The target is a CBS domain-containing protein from bacteria. The site is largely helical, pairing a hydrophobic helix face with a nearby stretch rich in glycine and arginine.

Target sequence: MNAIAPSAYHTLDVETLSHVTSARLPLQPIGDITMDSPASELVTDFAVTAGRSIQGSASIGQALATMKQAGVRLLLVHDHDGTFTGVVTSRELQGGRVVMRAMTRFNVQRDEVTTDMVQIPRAELQGIPLAVLKRARVGDLVETLRKSGESHLLVTEQGDDGKPSVRGLVAASRVGKALGLDLEHPPEARNFADICRAVLGKYE

The starting design is a 73-residue minibinder with three helices: SRLMAVLVEVMVQAWEVVQEEPGMTEDEQRRYFVRQLRNELDEDLGEGVSDEDAEKYFQYYRIPLRIWNRRNS

Co-folded model of the target and the binder:
Amino acid sequence: MNAIAPSAYHTLDVETLSHVTSARLPLQPIGDITMDSPASELVTDFAVTAGRSIQGSASIGQALATMKQAGVRLLLVHDHDGTFTGVVTSRELQGGRVVMRAMTRFNVQRDEVTTDMVQIPRAELQGIPLAVLKRARVGDLVETLRKSGESHLLVTEQGDDGKPSVRGLVAASRVGKALGLDLEHPPEARNFADICRAVLGKYE
Amino acid sequence: SRLMAVLVEVMVQAWEVVQEEPGMTEDEQRRYFVRQLRNELDEDLGEGVSDEDAEKYFQYYRIPLRIWNRRNS
């Protein structure tokens, strides 16, 4: 066991901020993003921003709390050995049929449903290889999201060990916000919403 | 109207689930709808809803659902 000598650490040099007139704002590409912009501008790259994860044995309540605390709508799911087994999104957790099916299949109450019971398993996931993404434009993401109807697209890469891994994601909400489009709801859902508004207007 | 926005969102959520599971019974749909309504009202408005109002809003949801089904059958 190595002891730290009393003066092993030093006060860092500091400066006053009286002459500092600006602060860097979060990157705000939304006003400048077009269909022809590089797709990579809308990727959450896990090499830069760590992906959020949860154990498959965690409850769905824990998963929702983790999403809320981190400000994310997708969690990577790992088992006890640290092996990636799938993903869970807020769509599945907040009232999707998957939770009700898990309750029935496993004969458990909602508070007993675990993340691995409701995850989208790894075998069912699709991803965009990083090399493909690097050549893509934002418009390609729009078409891919519209066709799939998914809330997220995963980005994959070859790891250092030659095994593929999840490198990042593209959120439909982020792409839609950047372009002023609603990519979270397919056209039929928007049409149904219009019917709902018309009916509710009668009962105001 | 913030209440109307919440109701539209819940109605769309209920409609989406029925599209994925067309065999859902009316009781299953009611339970799902009411649960989502209470969650969204609490989150967006910090409000609850009586059982009577929740049932009323579920019956309102059935109207656009019927219109949708007739148009898309």
């Amino acid at each position: 066991m190595n002891a730290i000598a009393p003066s092993a650490y030093h006060t860092l040099d500091v400066e006053t901020l009286s002459h500092v007139t600006s602060a860097r704002l979060p990157l705000q590409p939304i006003g400048d993003i077009t269909m022809d912009s590089p797709a990579s501008e809308l990727v959450t790259d896990f090499a830069v921003t760590a992906g959020r994860s949860i154990q498959g044995s965690a409850s769905i309540g824990q998963a929702l709390a983790t999403m809320k605390q981190a400000g994310v709508r997708l969690l990577l799911v790992h088992d006890h050995d640290g092996t990636f087994t799938g993903v869970v999104t807020s769509r599945e957790l907040q009232g999707g049929r998957v939770v009700m099916r898990a309750m029935t299949r496993f004969n458990v109450q909602r508070d007993e449903v675990t993340t691995d019971m409701v995850q989208i398993p790894r075998a069912e996931l699709q991803g965009i290889p990083l090399a493909v993404l690097k050549r893509a434009r934002v418009g390609d993401l729009v078409e891919t999201l519209r066709k799939s109807g998914e809330s997220h697209l995963l980005v994959t890469e070859q790891g250092d060990d030659g095994k593929p891994s999840v490198r990042g994601l593209v959120a439909a909400s982020r792409v839609g916000k950047a372009l002023g489009l609603d990519l979270e709801h397919p056209p039929e859902a928007r049409n149904f919403a219009d019917i709902c508004r018309a009916v509710l207007g009668k009962y105001e | 109207s913030r209440l109307m926005a919440v109701l539209v969102e819940v109605m769309v959520q209920a409609w989406e689930v029925v599209q994925e599971e067309p065999g859902m019974t009316e009781d299953e749909q009611r339970r799902y709808f009411v649960r989502q309504l209470r969650n969204e009202l609490d989150e967006d408005l910090g409000e609850g809803v009586s059982d009577e109002d929740a049932e009323k809003y579920f019956q309102y949801y059935r109207i656009p659902l019927r219109i949708w089904n007739r148009r898309n059958s």

Binder helices 1 and 3 lie against the target's hydrophobic face, around F192, C196 and L200, while helix 2 reaches target Q94 and G95. Each trial makes one swap in the template, the best design so far. All structures and binding effects here are computed, and none is measured.

## Trial 1: E21D

Binder E21 sits in a loop and makes no steady contact with the target. Shortening it to aspartate is computed to be neutral, so the template stays. D21 keeps the negative charge and only grazes target R97, which probably leaves the interface much as it was.

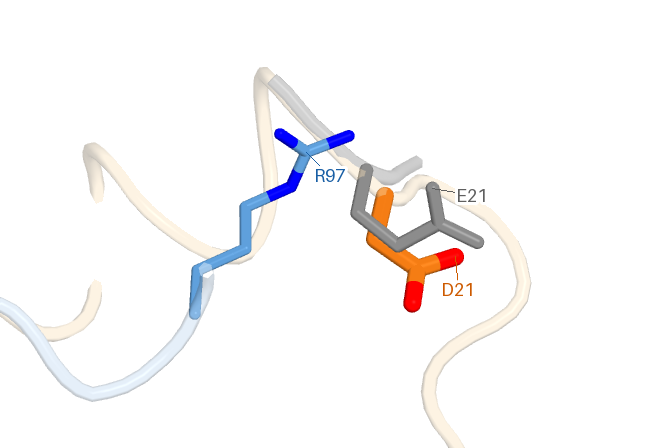
E21D beside target R97, with the old side chain in gray, the new one in orange and target residues in blue. Each close-up shows one of several predicted models, with close polar atoms joined by dashes; the discussion ignores those that don't recur across predictions.

## Trial 2: E21L

The same loop glutamate now becomes leucine, a branched hydrophobic residue. This swap is computed to be strongly unfavorable and is dropped. The variant has no reliable pose to inspect, but a greasy side chain may be a poor substitute for an acid near the positive target R97.

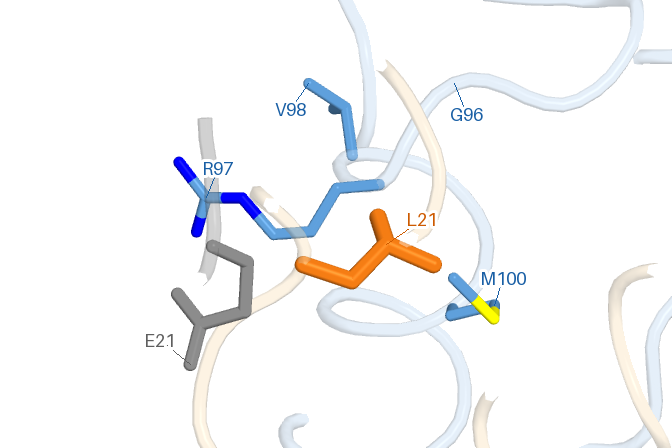
E21L laid onto the template's pose, near target G96, R97, V98 and M100.

## Trial 3: P64Y

In binder helix 3, P64 nestles against target F192, I195, C196 and V199. Tyrosine in its place is computed to be unfavorable, and proline stays. The binder can no longer be placed with confidence. A plausible reason is that the aromatic ring needs more room than this spot offers.

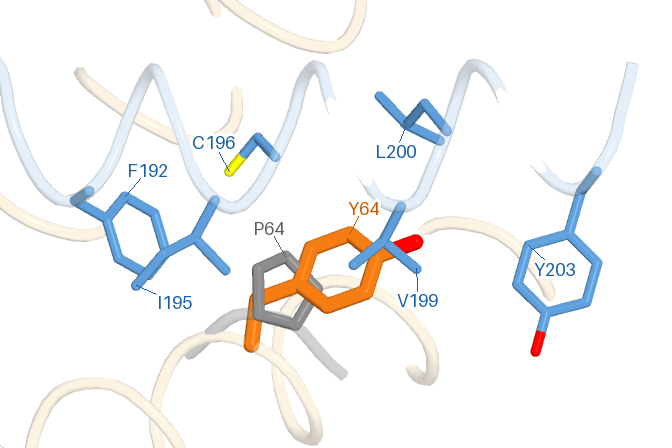
P64Y among target F192, I195, C196, V199, L200 and Y203.

## Trial 4: E21M

Back in the binder's loop, flexible methionine replaces E21, which has no regular target partner. The computed effect is unfavorable, so E21 remains, and again the pose is uncertain. With aspartate tolerated and both hydrophobic residues penalized, this position seems to prefer an acidic, or at least polar, side chain.

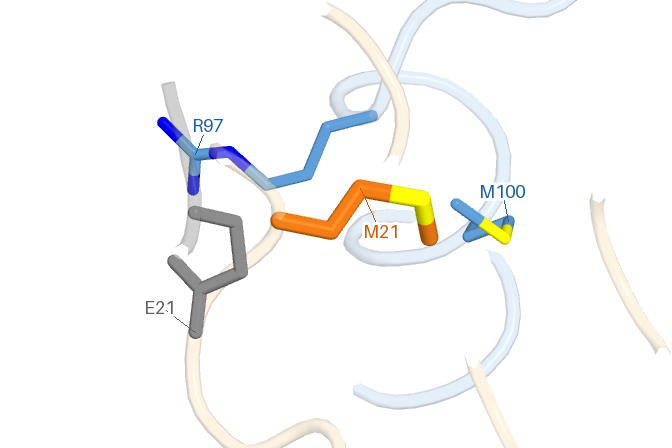
E21M laid onto the template's pose, with target R97 and M100.

## Trial 5: E43F

E43, in binder helix 2, also lacks a lasting target contact. Phenylalanine here is computed to be favorable, and E43F enters the template.

The ring rests against target M67, K68 and R73. On either side of it, binder D42 gains a salt bridge to target K68, and binder D44 gains one to target R73. Lysine and arginine have long hydrocarbon stems beneath their charged tips, so the gain likely comes from covering those stems and the methionine while neighboring acids pair with the charges.

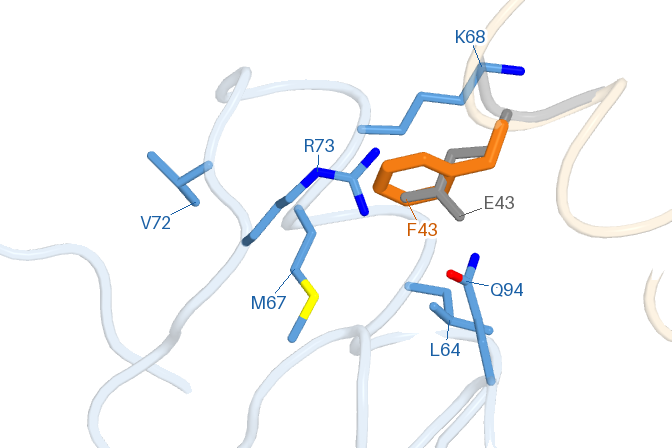
E43F with the old binder laid onto the new pose, near target L64, M67, K68, V72, R73 and Q94.

## Trial 6: Y32E

Binder Y32, in helix 2, lies against target G95 and G96 and hydrogen bonds to their backbone. Trading it for glutamate is computed to be favorable, and the swap is carried forward.

E32 forms a salt bridge with target R110, while binder Q36 loses its hydrogen bond to the backbone of target Q94. The new charge pair apparently outweighs the lost contacts. It may also offset repulsion between that arginine and binder R35.

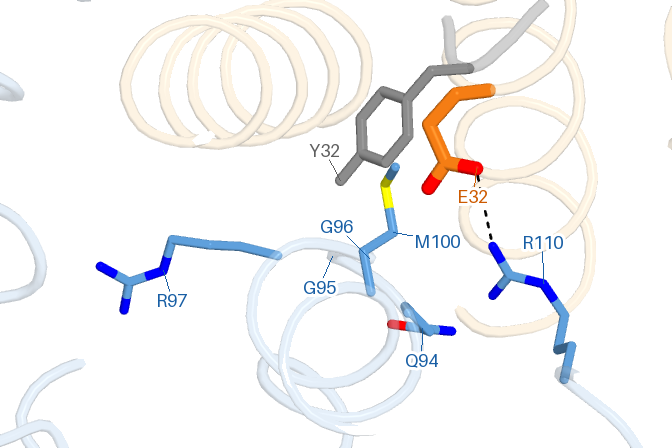
Y32E with target Q94, G95, G96, R97, M100 and R110.

## Trial 7: Q36I

One turn along helix 2, binder Q36 now touches target G95 and hydrogen bonds to its backbone. A swap to isoleucine is computed to be strongly unfavorable and is set aside. No trustworthy pose emerges. Glycine leaves its polar backbone accessible, and a purely hydrocarbon side chain probably suits that surface less well than an amide does.

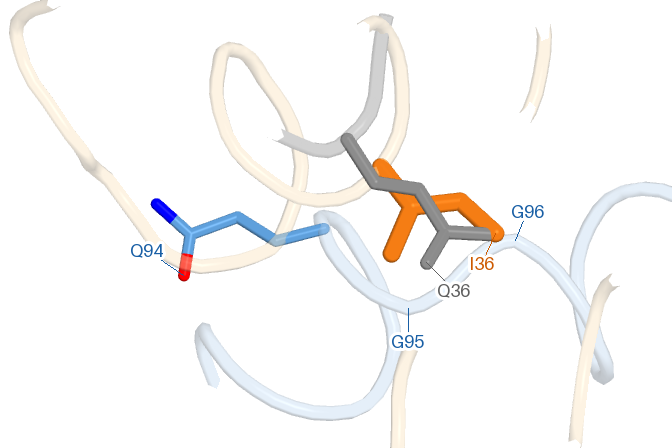
Q36I laid onto the template's pose, beside target Q94, G95 and G96.

## Trial 8: Y61N

Binder Y61, in helix 3, leans on target F192. Replacing it with small, polar asparagine has a strongly unfavorable computed effect, so tyrosine is kept. The variant's placement is uncertain, but losing the contact between two aromatic rings is a likely cost. Asparagine is also a weak helix former.

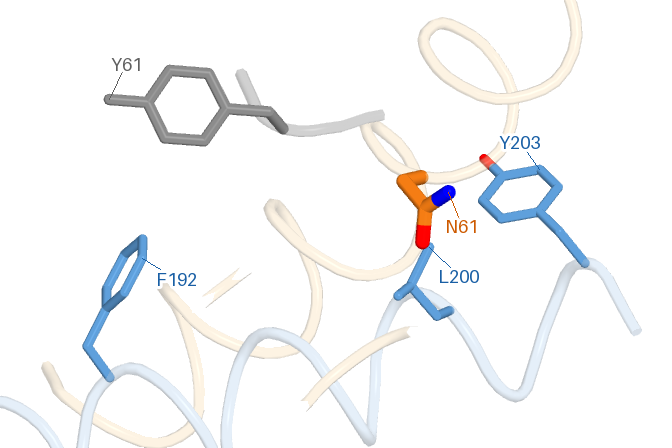
Y61N laid onto the template's pose, with target F192, L200 and Y203.

## Trial 9: L65M

L65, in the same binder helix, only brushes target F192. With methionine there, the computed result is essentially unchanged, and the template keeps leucine. M65 makes fuller contact with F192, but binder V17 loses its contact with target R97. The two changes may cancel.

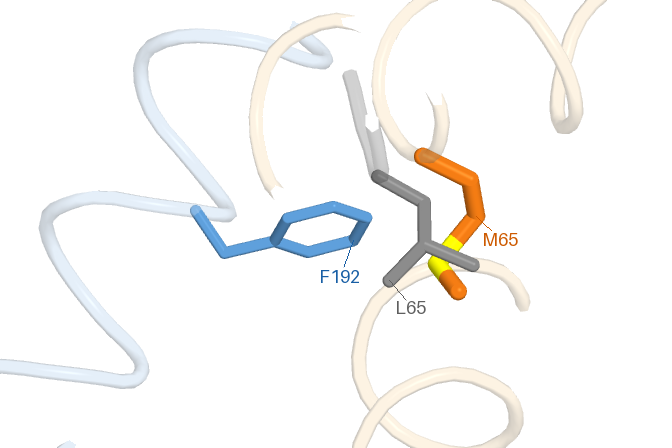
L65M next to target F192.

## Trial 10: E9D

In helix 1, binder E9 hydrogen bonds to target H185 and sits near the like charge of target E184. The swap to aspartate is computed to be neutral and is not adopted. D9 loses the hydrogen bond and remains near E184, while binder W68 picks up a contact with target N191. Either the bond contributes little or the new contact makes up for it.

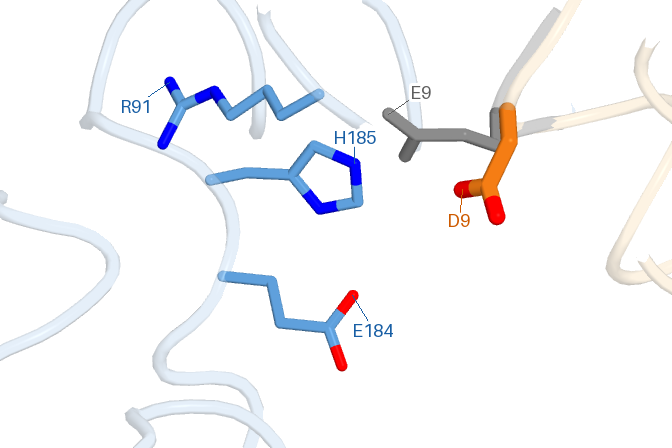
E9D with target R91, E184 and H185.

## Trial 11: E40Y

Binder E40, in helix 2, scarcely reaches target Q94. Changing it to tyrosine is computed to be favorable, so E40Y joins E43F and Y32E in the template.

Y40 settles against Q94, and its broad ring probably covers the glutamine better than the acid does. Elsewhere, binder L7 loses contact with target L200, and binder E9 is no longer close to target E184, which may ease some repulsion.

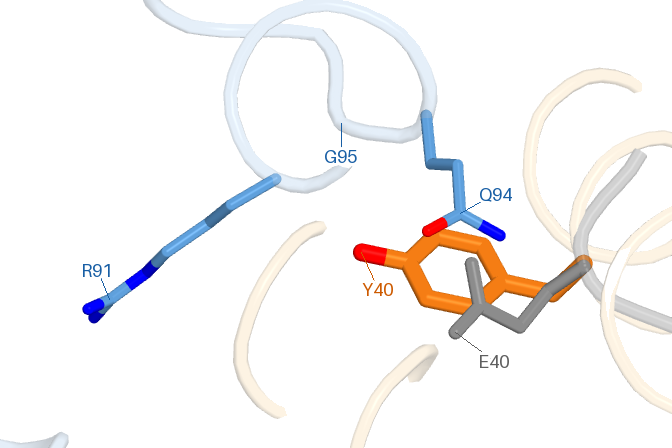
E40Y beside target R91, Q94 and G95.

## Trial 12: Q36I

In the updated template, binder Q36 still touches target G95, though without the hydrogen bond. Isoleucine in this setting is computed to be strongly unfavorable, and glutamine stays.

The binder shifts, and I36 meets target M100. New contacts form, including a hydrogen bond from binder Q13 to the backbone of target R97. However, binder E9 loses its bond to target H185, and binder W15 leaves target E188. The penalty seems to involve the seating of the whole binder.

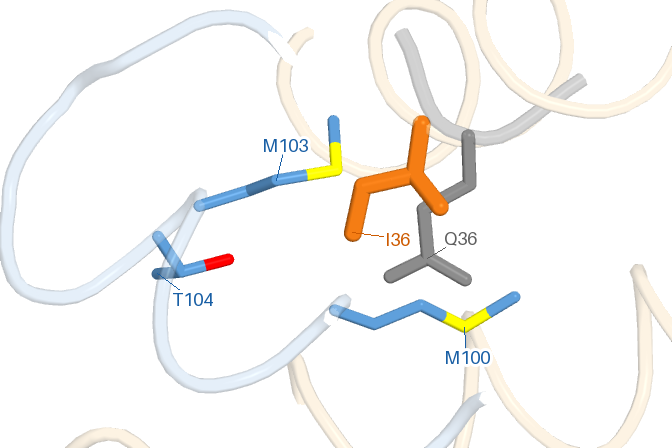
Q36I with the old binder laid onto the new pose, near target M100, M103 and T104.

## Trial 13: Q36M

Methionine, unbranched and closer to glutamine in shape, next replaces binder Q36 at its contact with target G95. The computed outcome is strongly unfavorable, leaving the template as it is.

M36 also meets target M100 in a shifted pose. Binder V8 trades target A193 and C196 for F192, and binder M4 loses target L200. Branching cannot explain both substitutes. More likely, a hydrophobic residue here encourages a poorer alignment of helix 1.

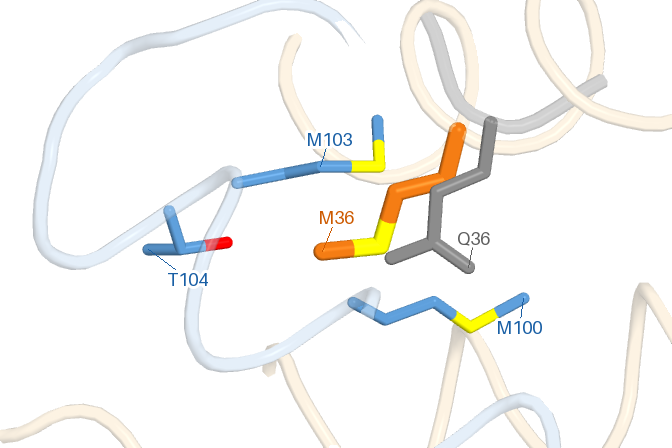
Q36M with the old binder laid onto the new pose, beside target M100, M103 and T104.

## Trial 14: M4R

Near the start of helix 1, binder M4 lies against target L200 and E204. Arginine at this position is computed to be unfavorable and is not kept. R4 retains both contacts and adds a salt bridge to E204, so the contacts alone do not explain the result. Holding a charge beside hydrophobic L200 may cost more than the bridge returns.

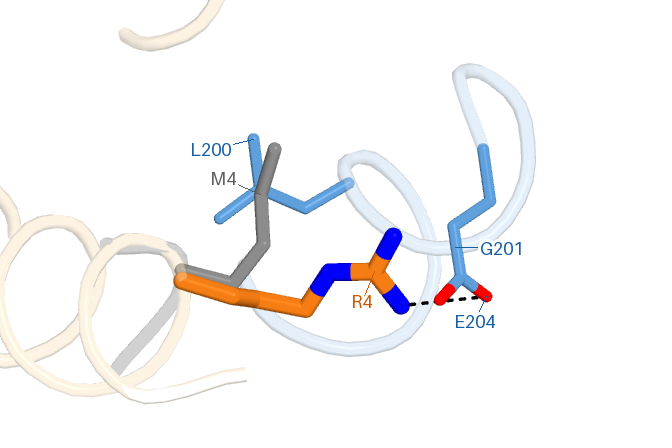
M4R with target L200, G201 and E204.

## Trial 15: P64W

Tryptophan replaces binder P64 amid target F192, I195, C196 and V199. The swap is computed to be strongly unfavorable, so the template retains proline.

W64 touches only F192 and I195. Binder V8, I63 and I67 also lose their respective contacts with target C196, V199 and I195. As suspected for tyrosine, a large ring probably props the surfaces apart.

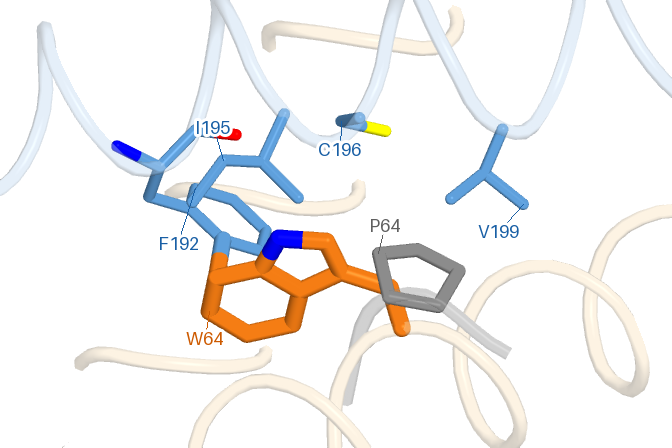
P64W among target F192, I195, C196 and V199.

## The final design

The best design carries Y32E/E40Y/E43F, all in helix 2. Together, these swaps are computed to be strongly favorable relative to the start, and the interface is predicted with confidence.

Final sequence: SRLMAVLVEVMVQAWEVVQEEPGMTEDEQRREFVRQLRNYLDFDLGEGVSDEDAEKYFQYYRIPLRIWNRRNS

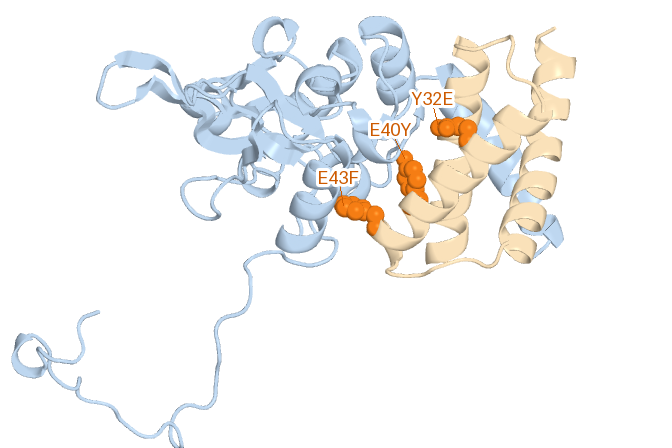
The final complex, with the target in pale blue, the binder in pale orange and the Y32E/E40Y/E43F side chains as orange spheres.

## What this target wants

The predictions favor a hydrophobic binder surface against the target helix face from F192 to Y203. Binder M4, V8, M11, V12 and W15 supply one side, and Y60, Y61, I63, P64, I67 and W68 supply the other. Among those tested, position 4 does best with methionine, 61 with an aromatic ring and 64 with compact proline.

On helix 2, they favor aromatic residues at binder positions 40 and 43, covering target Q94 and the patch around M67. Acids at binder positions 32, 42 and 44 pair with target R110, K68 and R73, respectively. From helix 1, binder E20 adds salt bridges to target R97 and R101.

The predictions argue against hydrophobic replacements for binder E21 or Q36, bulky rings at 64, asparagine at 61 and arginine at 4, even though that arginine gains a salt bridge.